# Mutations in a minibinder against ferrous iron transport protein A

An arginine stands out at the binding site on ferrous iron transport protein A from Clostridia, offering a charged tip and a long aliphatic stem beside a hydrophobic patch. A 91-residue minibinder against this site was mutated stepwise, each mutant being made from the best design so far. All structures and binding effects described here were computed, and none was measured.

Target sequence: MTDTILPLSQLPNGAAGTIKYLTAQGQVRRHLLDLGLVAGSRIESIRRSPAGDPTAFNIRGAIIALRNEDADQIFITIDKTMEGKNECHR

Starting binder sequence: SEEDRFEILVDPGLDLMAEFEKNNKDFLLIMVLLKDNGELKFIAFSKDDGNSEEPYEKLEKFVKKKAKKRGLEVKAKRDDDEVEFIFRPKN

Folding the sequences together gives this model.
């Protein structure tokens, strides 16, 4: 059983996920990695701007805000609210 | 308290980023980081190689104006296709 991978921009408010990979390249990729947006890192969506973009995230206690355009270049698996997430559910 | 810092800095940062993005299509990446030391970092990267100075000048004026209205100190650093702004409470 594998978790669904989706863009970080689709992480619901209050939900958490685990970063799997980035499609960003060049300087954008470098800066995102420097902020701790690396594979295996846990990330939580905290709040969205009243305008609907950008969104603030929590990464290991650090708060960063990314616009949706940039969050679309970061891919995650969403942590399920159910305790049995790692079980086969078919 | 430190939790008020989130609302005093992060929310205005989100609003600033949204307002800037609406008026500026010249930047490839825009992000805001709340640092542990109570500073807020605003980072923007130009979509071209930073050959035009006008977008950076407009951004710097915009950011300093918004920070001044909120009683924040701002330091700006420009380098080719990148600009960083560091905000901290004026004290």
């Amino acid at each position: 059983m594998t978790d669904t991978i989706l863009p970080l921009s689709q992480l619901p408010n209050g939900a958490a996920g685990t970063i799997k990979y980035l499609t960003a390249q060049g300087q954008v990729r470098r800066h995102l990695l420097d902020l701790g947006l690396v594979a295996g890192s846990r990330i939580e969506s905290i709040r969205r701007s009243p305008a609907g973009d950008p969104t603030a995230f929590n990464i290991r206690g650090a708060i960063i805000a990314l616009r949706n355009e940039d969050a679309d270049q970061i891919f995650i698996t969403i942590d399920k609210t159910m305790e049995g997430k790692n079980e086969c559910h078919r | 308290s430190e939790e008020d810092r989130f609302e005093i800095l992060v929310d205005p940062g989100l609003d600033l980023m949204a307002e800037f993005e609406k008026n500026n299509k010249d930047f490839l990446l825009i992000m805001v980081l709340l640092k542990d030391n109570g500073e807020l970092k605003f980072i923007a990267f130009s979509k071209d190689d930073g050959n035009s100075e006008e977008p950076y000048e407009k951004l710097e004026k915009f950011v300093k104006k918004k920070a001044k209205k909120r009683g924040l100190e701002v330091k700006a650093k420009r380098d080719d296709d990148e600009v960083e702004f560091i905000f901290r409470p004026k004290n």

In the starting model, F6, D11 and L14 of the binder's first helix gathered around target R47, with D11 forming a salt bridge. The binder's first strand paired with the target backbone at I63 and A65, and binder F45 rested against target H31.

## E82->H

The binding prediction for E82->H was essentially no change. The glutamate, on the binder's fourth strand, had only grazed target H31, and histidine found no lasting partner. The mutation was not kept.

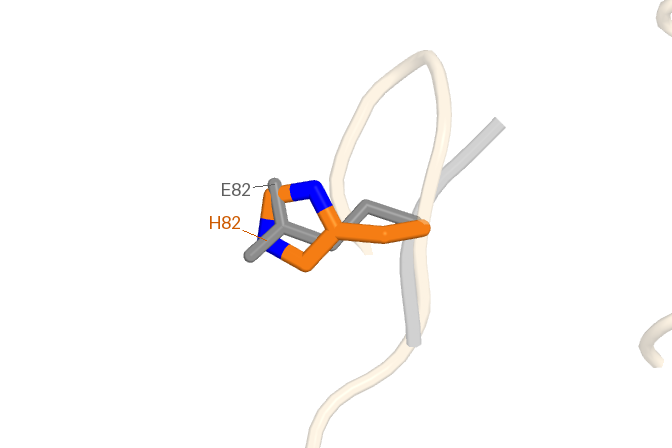
E82->H, with the old binder overlaid on the new pose, the old side chain gray and the new orange; target residues, blue elsewhere, are too distant to appear. These views use one predicted model apiece and draw its polar contacts as dashes; the text follows the consensus of the predictions, so the two can differ.

## V10->L

Predicted binding, given V10->L, rose. Valine on the first helix had scarcely reached target A56 and I63, whereas leucine lay against target R47, and binder L33 gained a backbone hydrogen bond to target I63. The longer aliphatic side chain probably spanned the gap better. L10 was carried forward.

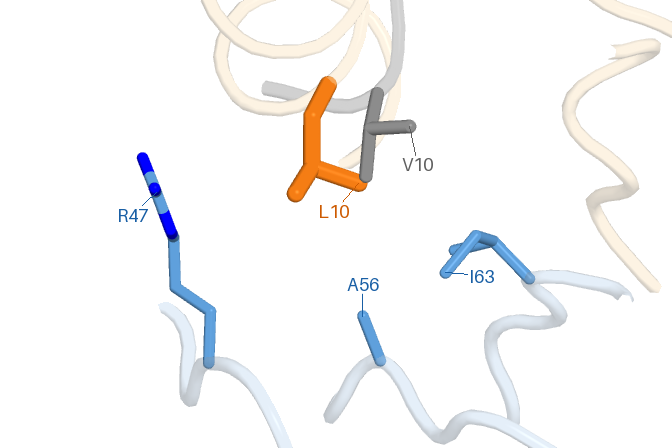
V10->L with target R47, A56 and I63.

## E21->R, L29->F and I30->V

With E21->R, L29->F and I30->V, the modelled complex stayed about as stable as before. Binder residue 21 traded a salt bridge to target R67 for one to E69, leaving its positive charge near R67. On the first strand, F29 gained contact with target V28 and D70, while V30 lost the isoleucine's contact with target L35 and L66. These changes may have cancelled out, and none was retained.

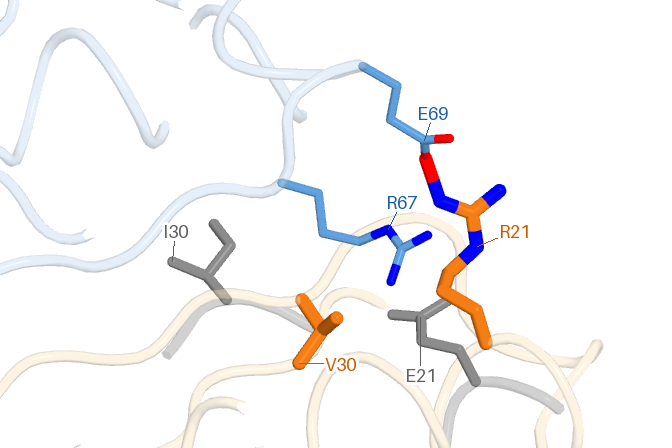
I30->V and E21->R with target R67 and E69, the old binder overlaid on the new pose.

## E7->I, L14->E and L33->I

Next to the best design so far, the mutant with E7->I, L14->E and L33->I was predicted to bind worse. It could not be placed reliably on the target. Previously, binder E7 had formed a salt bridge with target R47, binder L14 had touched target R47 and P54, and binder L33 had met target I63. Burying a charge at position 14 may have been costly, but that mutation was not isolated. All were discarded.

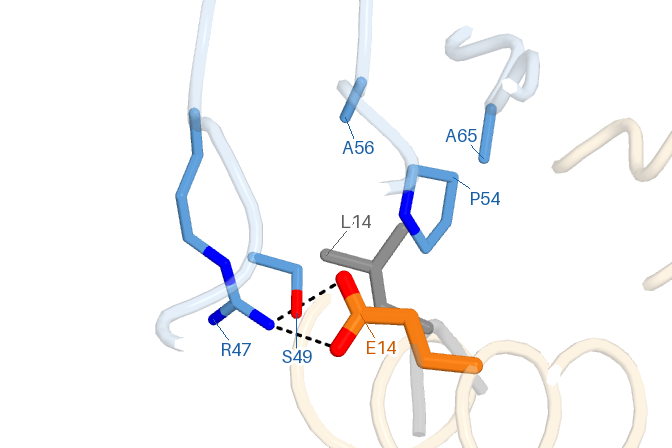
L14->E with target R47, S49, P54, A56 and A65.

## L10->F

Incorporating L10->F reduced predicted affinity. The ring settled against target A56 instead of R47, and binder L14 also lost touch with that arginine. A rigid aromatic group apparently fitted less well than leucine, which stayed.

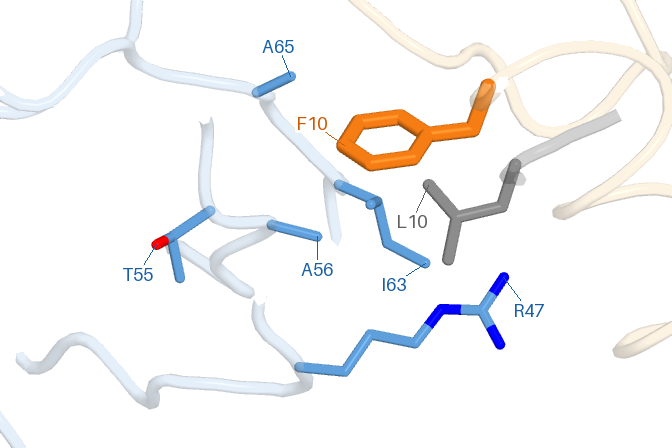
L10->F with target R47, T55, A56, I63 and A65.

## L10->R, D81->I and E82->D

The binding prediction for L10->R, D81->I and E82->D was a large loss, and the set was dropped. No dependable bound arrangement emerged. Beforehand, binder L10 had leaned on target R47, while binder D81 and E82 had hydrogen-bonded to target Q27 and H31, respectively. A positive charge beside R47 was a plausible cause, although the other mutations may have contributed.

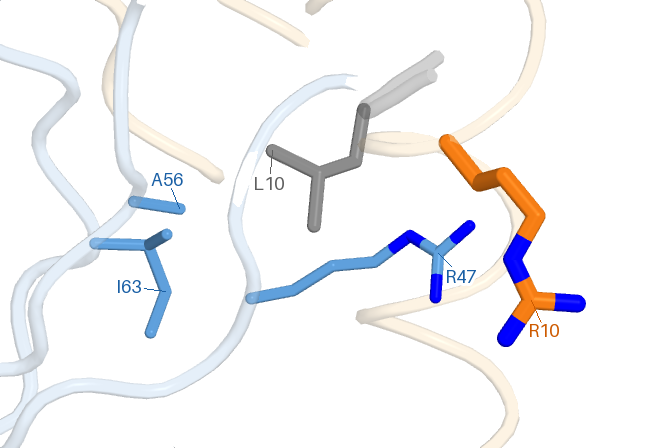
L10->R with target R47, A56 and I63.

## F45->R, K47->P and D49->N

Computed binding, given F45->R, K47->P and D49->N, dropped. On the binder's second strand, F45 had covered target Q27, V28 and H31, but arginine merely brushed Q27. In the following loop, proline removed the salt bridge from binder K47 to target E69, while binder residue 49 had no stable partner in either form. The binder also shifted, so no single cause could be assigned. None was kept.

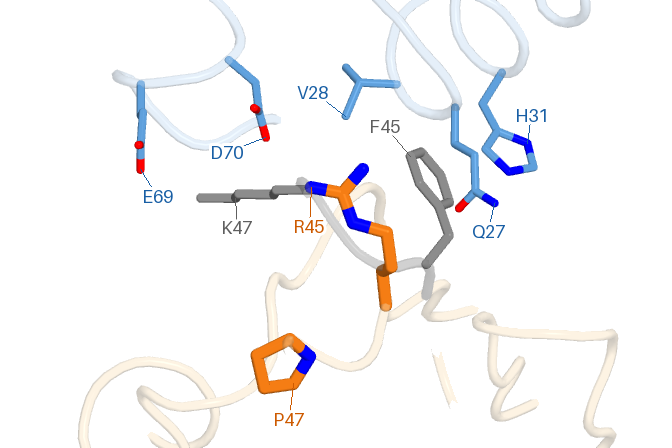
Binder F45->R and K47->P with target Q27, V28, H31, E69 and D70.

## N24->A

Owing to N24->A, the modelled complex strengthened. Neither side chain at this first-helix position consistently touched the target. Elsewhere, binder L28 gained contact with target L32, and binder E82 lost its hydrogen bond to target H31. The contacts did not clearly explain the gain. A24 was carried forward.

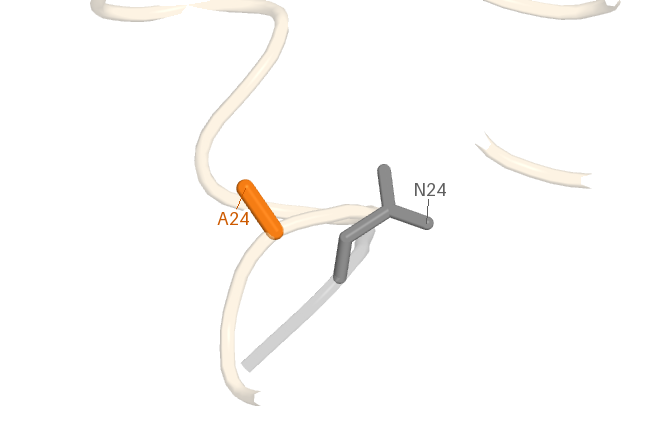
N24->A, with no target residue near enough to draw.

## F45->K

Compared with the best design so far, the F45->K mutant was predicted to bind worse. Lysine still lay against target H31, while binder L28 exchanged target L32 for H31. A flexible, charged chain was probably a poorer partner for the histidine ring than flat, nonpolar phenylalanine, which was retained.

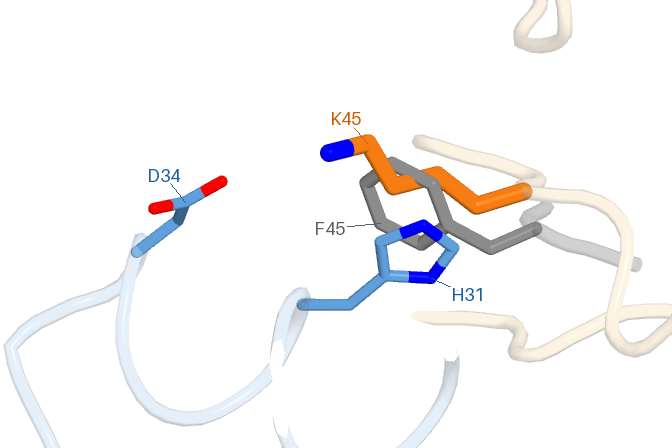
F45->K with target H31 and D34.

## L10->K

Introducing L10->K sharply reduced predicted affinity. The leucine's contact with target R47 vanished, and lysine established nothing lasting in its place. This single mutation suggested that a positive charge was poorly tolerated between the arginine and the hydrophobic patch. L10 stayed.

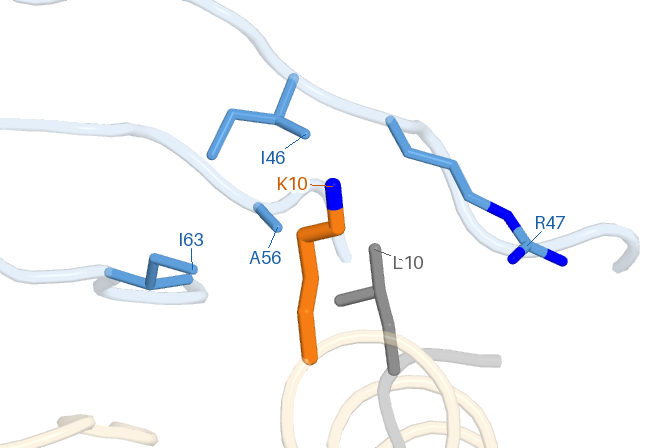
L10->K with target I46, R47, A56 and I63.

## L14->M, M31->I and K41->N

The binding prediction for L14->M, M31->I and K41->N was a gain. Binder L14 had touched target R47 and S49, whereas methionine extended across R47, P54, T55, A56 and A65. First-strand residue 31 gave up its packing and backbone hydrogen bond with target A65 for contact with L35, and second-strand residue 41 remained unengaged. The binder shifted, bringing its F6 against target R47 and its L10 against target A56. Methionine's flexible reach may have helped, but it was not tested alone. All three were carried forward.

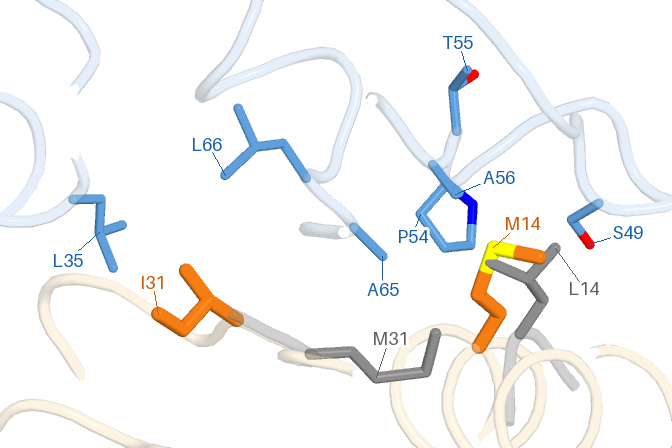
L14->M and M31->I with target L35, S49, P54, T55, A56, A65 and L66.

## I30->T

Predicted binding, given I30->T, stayed roughly level. Isoleucine had by then only skimmed target R67 and D70, and threonine formed a hydrogen bond to R67. That bond may only have repaid the cost of displacing water. I30 remained.

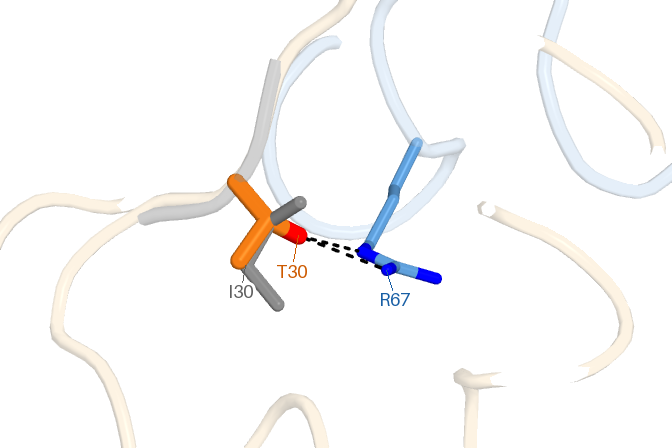
I30->T with target R67.

## E82->R

Owing to E82->R, the complex was predicted to strengthen. Glutamate no longer held a steady contact, and arginine only lightly touched target H31, while binder E21 came near the like-charged target D53. These contacts did not account for the improvement. R82 was carried forward.

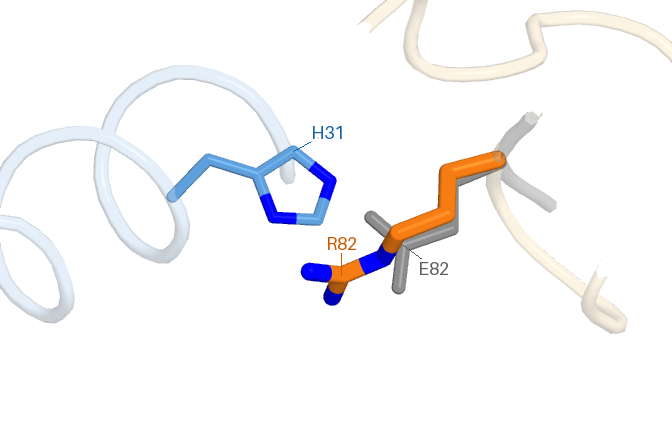
E82->R with target H31.

## L10->M, A18->E and F45->Y

Relative to the best design so far, the mutant with L10->M, A18->E and F45->Y was expected to bind worse. Binder M10 kept target I63 and reached A65 but released R47 and A56, and binder M14 lost target R47 and A65. Helix residue 18, formerly just within reach of target D53 and P54, now pressed on P54 and hydrogen-bonded to target S49. Binder Y45 still met target H31. Looser packing around R47 may have outweighed the additions, and the set was dropped.

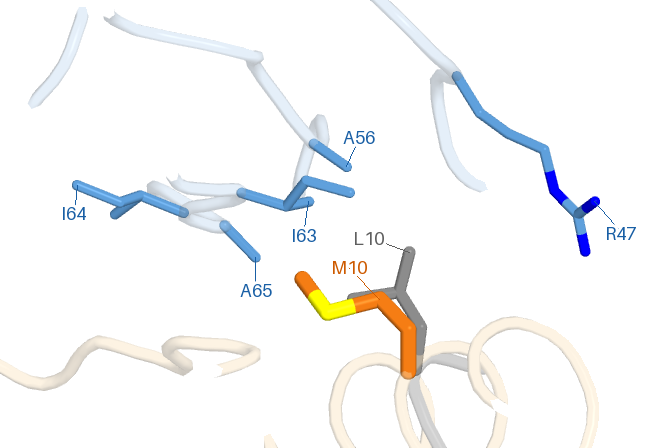
L10->M with target R47, A56, I63, I64 and A65.

## L29->I

Incorporating L29->I greatly reduced computed affinity. Leucine on the first strand had rested against target D70, whereas isoleucine only grazed R67 and D70. Branching nearer the backbone may have fitted poorly, although so small a contact change did not explain the size of the loss. L29 was retained.

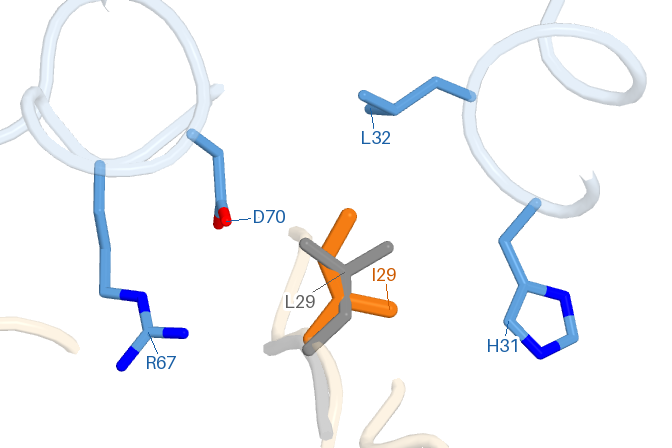
L29->I with target H31, L32, R67 and D70.

## E7->Q

The binding prediction for E7->Q was no appreciable change. Both side chains made only glancing contact with target R47, suggesting that this helix charge mattered little in this design. The mutation was not adopted.

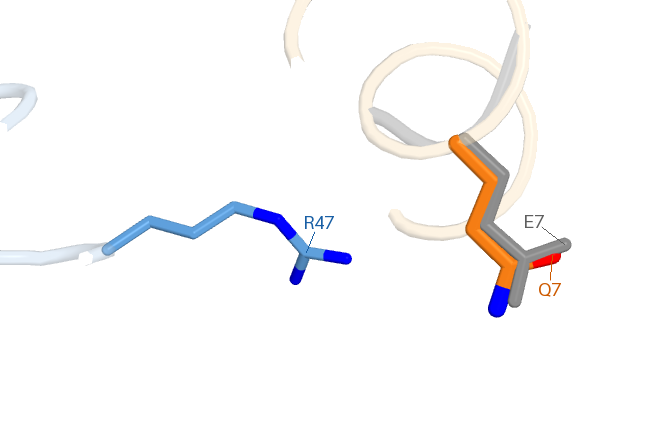
E7->Q with target R47.

## The final design and what the target favors

The best design overall combined V10->L, L14->M, N24->A, M31->I, K41->N and E82->R. It was predicted to bind far better than the starting design, with a confidently modelled interface.

Final binder sequence: SEEDRFEILLDPGMDLMAEFEKNAKDFLLIIVLLKDNGELNFIAFSKDDGNSEEPYEKLEKFVKKKAKKRGLEVKAKRDDDRVEFIFRPKN

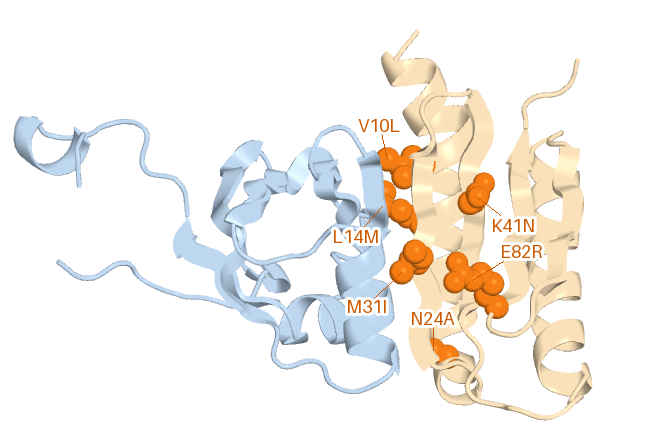
The final complex, with the target pale blue, the binder pale orange and side chains that differ from the start as orange spheres.

The predictions favored a largely nonpolar helix face, formed by binder F6, L10, M14 and M17, over target R47, P54, A56, I63 and A65, with binder D11 pairing with the arginine's charge. Leucine was the best residue tried at position 10, and methionine at 14 belonged to a favorable combination.

They also favored a hydrophobic binder strand, with V32 and L34 bonded through the backbone to target A65 and I63, and binder L28, I31 and L33 against target V28, L35 and I64, respectively. Leucine was preferred over isoleucine at binder position 29, and phenylalanine over lysine at 45, opposite target H31. Binder A24 and R82 helped for reasons the contacts left open.

The clearest changes to avoid, according to the predictions, were a positive charge or phenylalanine at binder position 10, isoleucine at 29 and lysine at 45. A new hydrogen bond or salt bridge did not by itself ensure better predicted binding.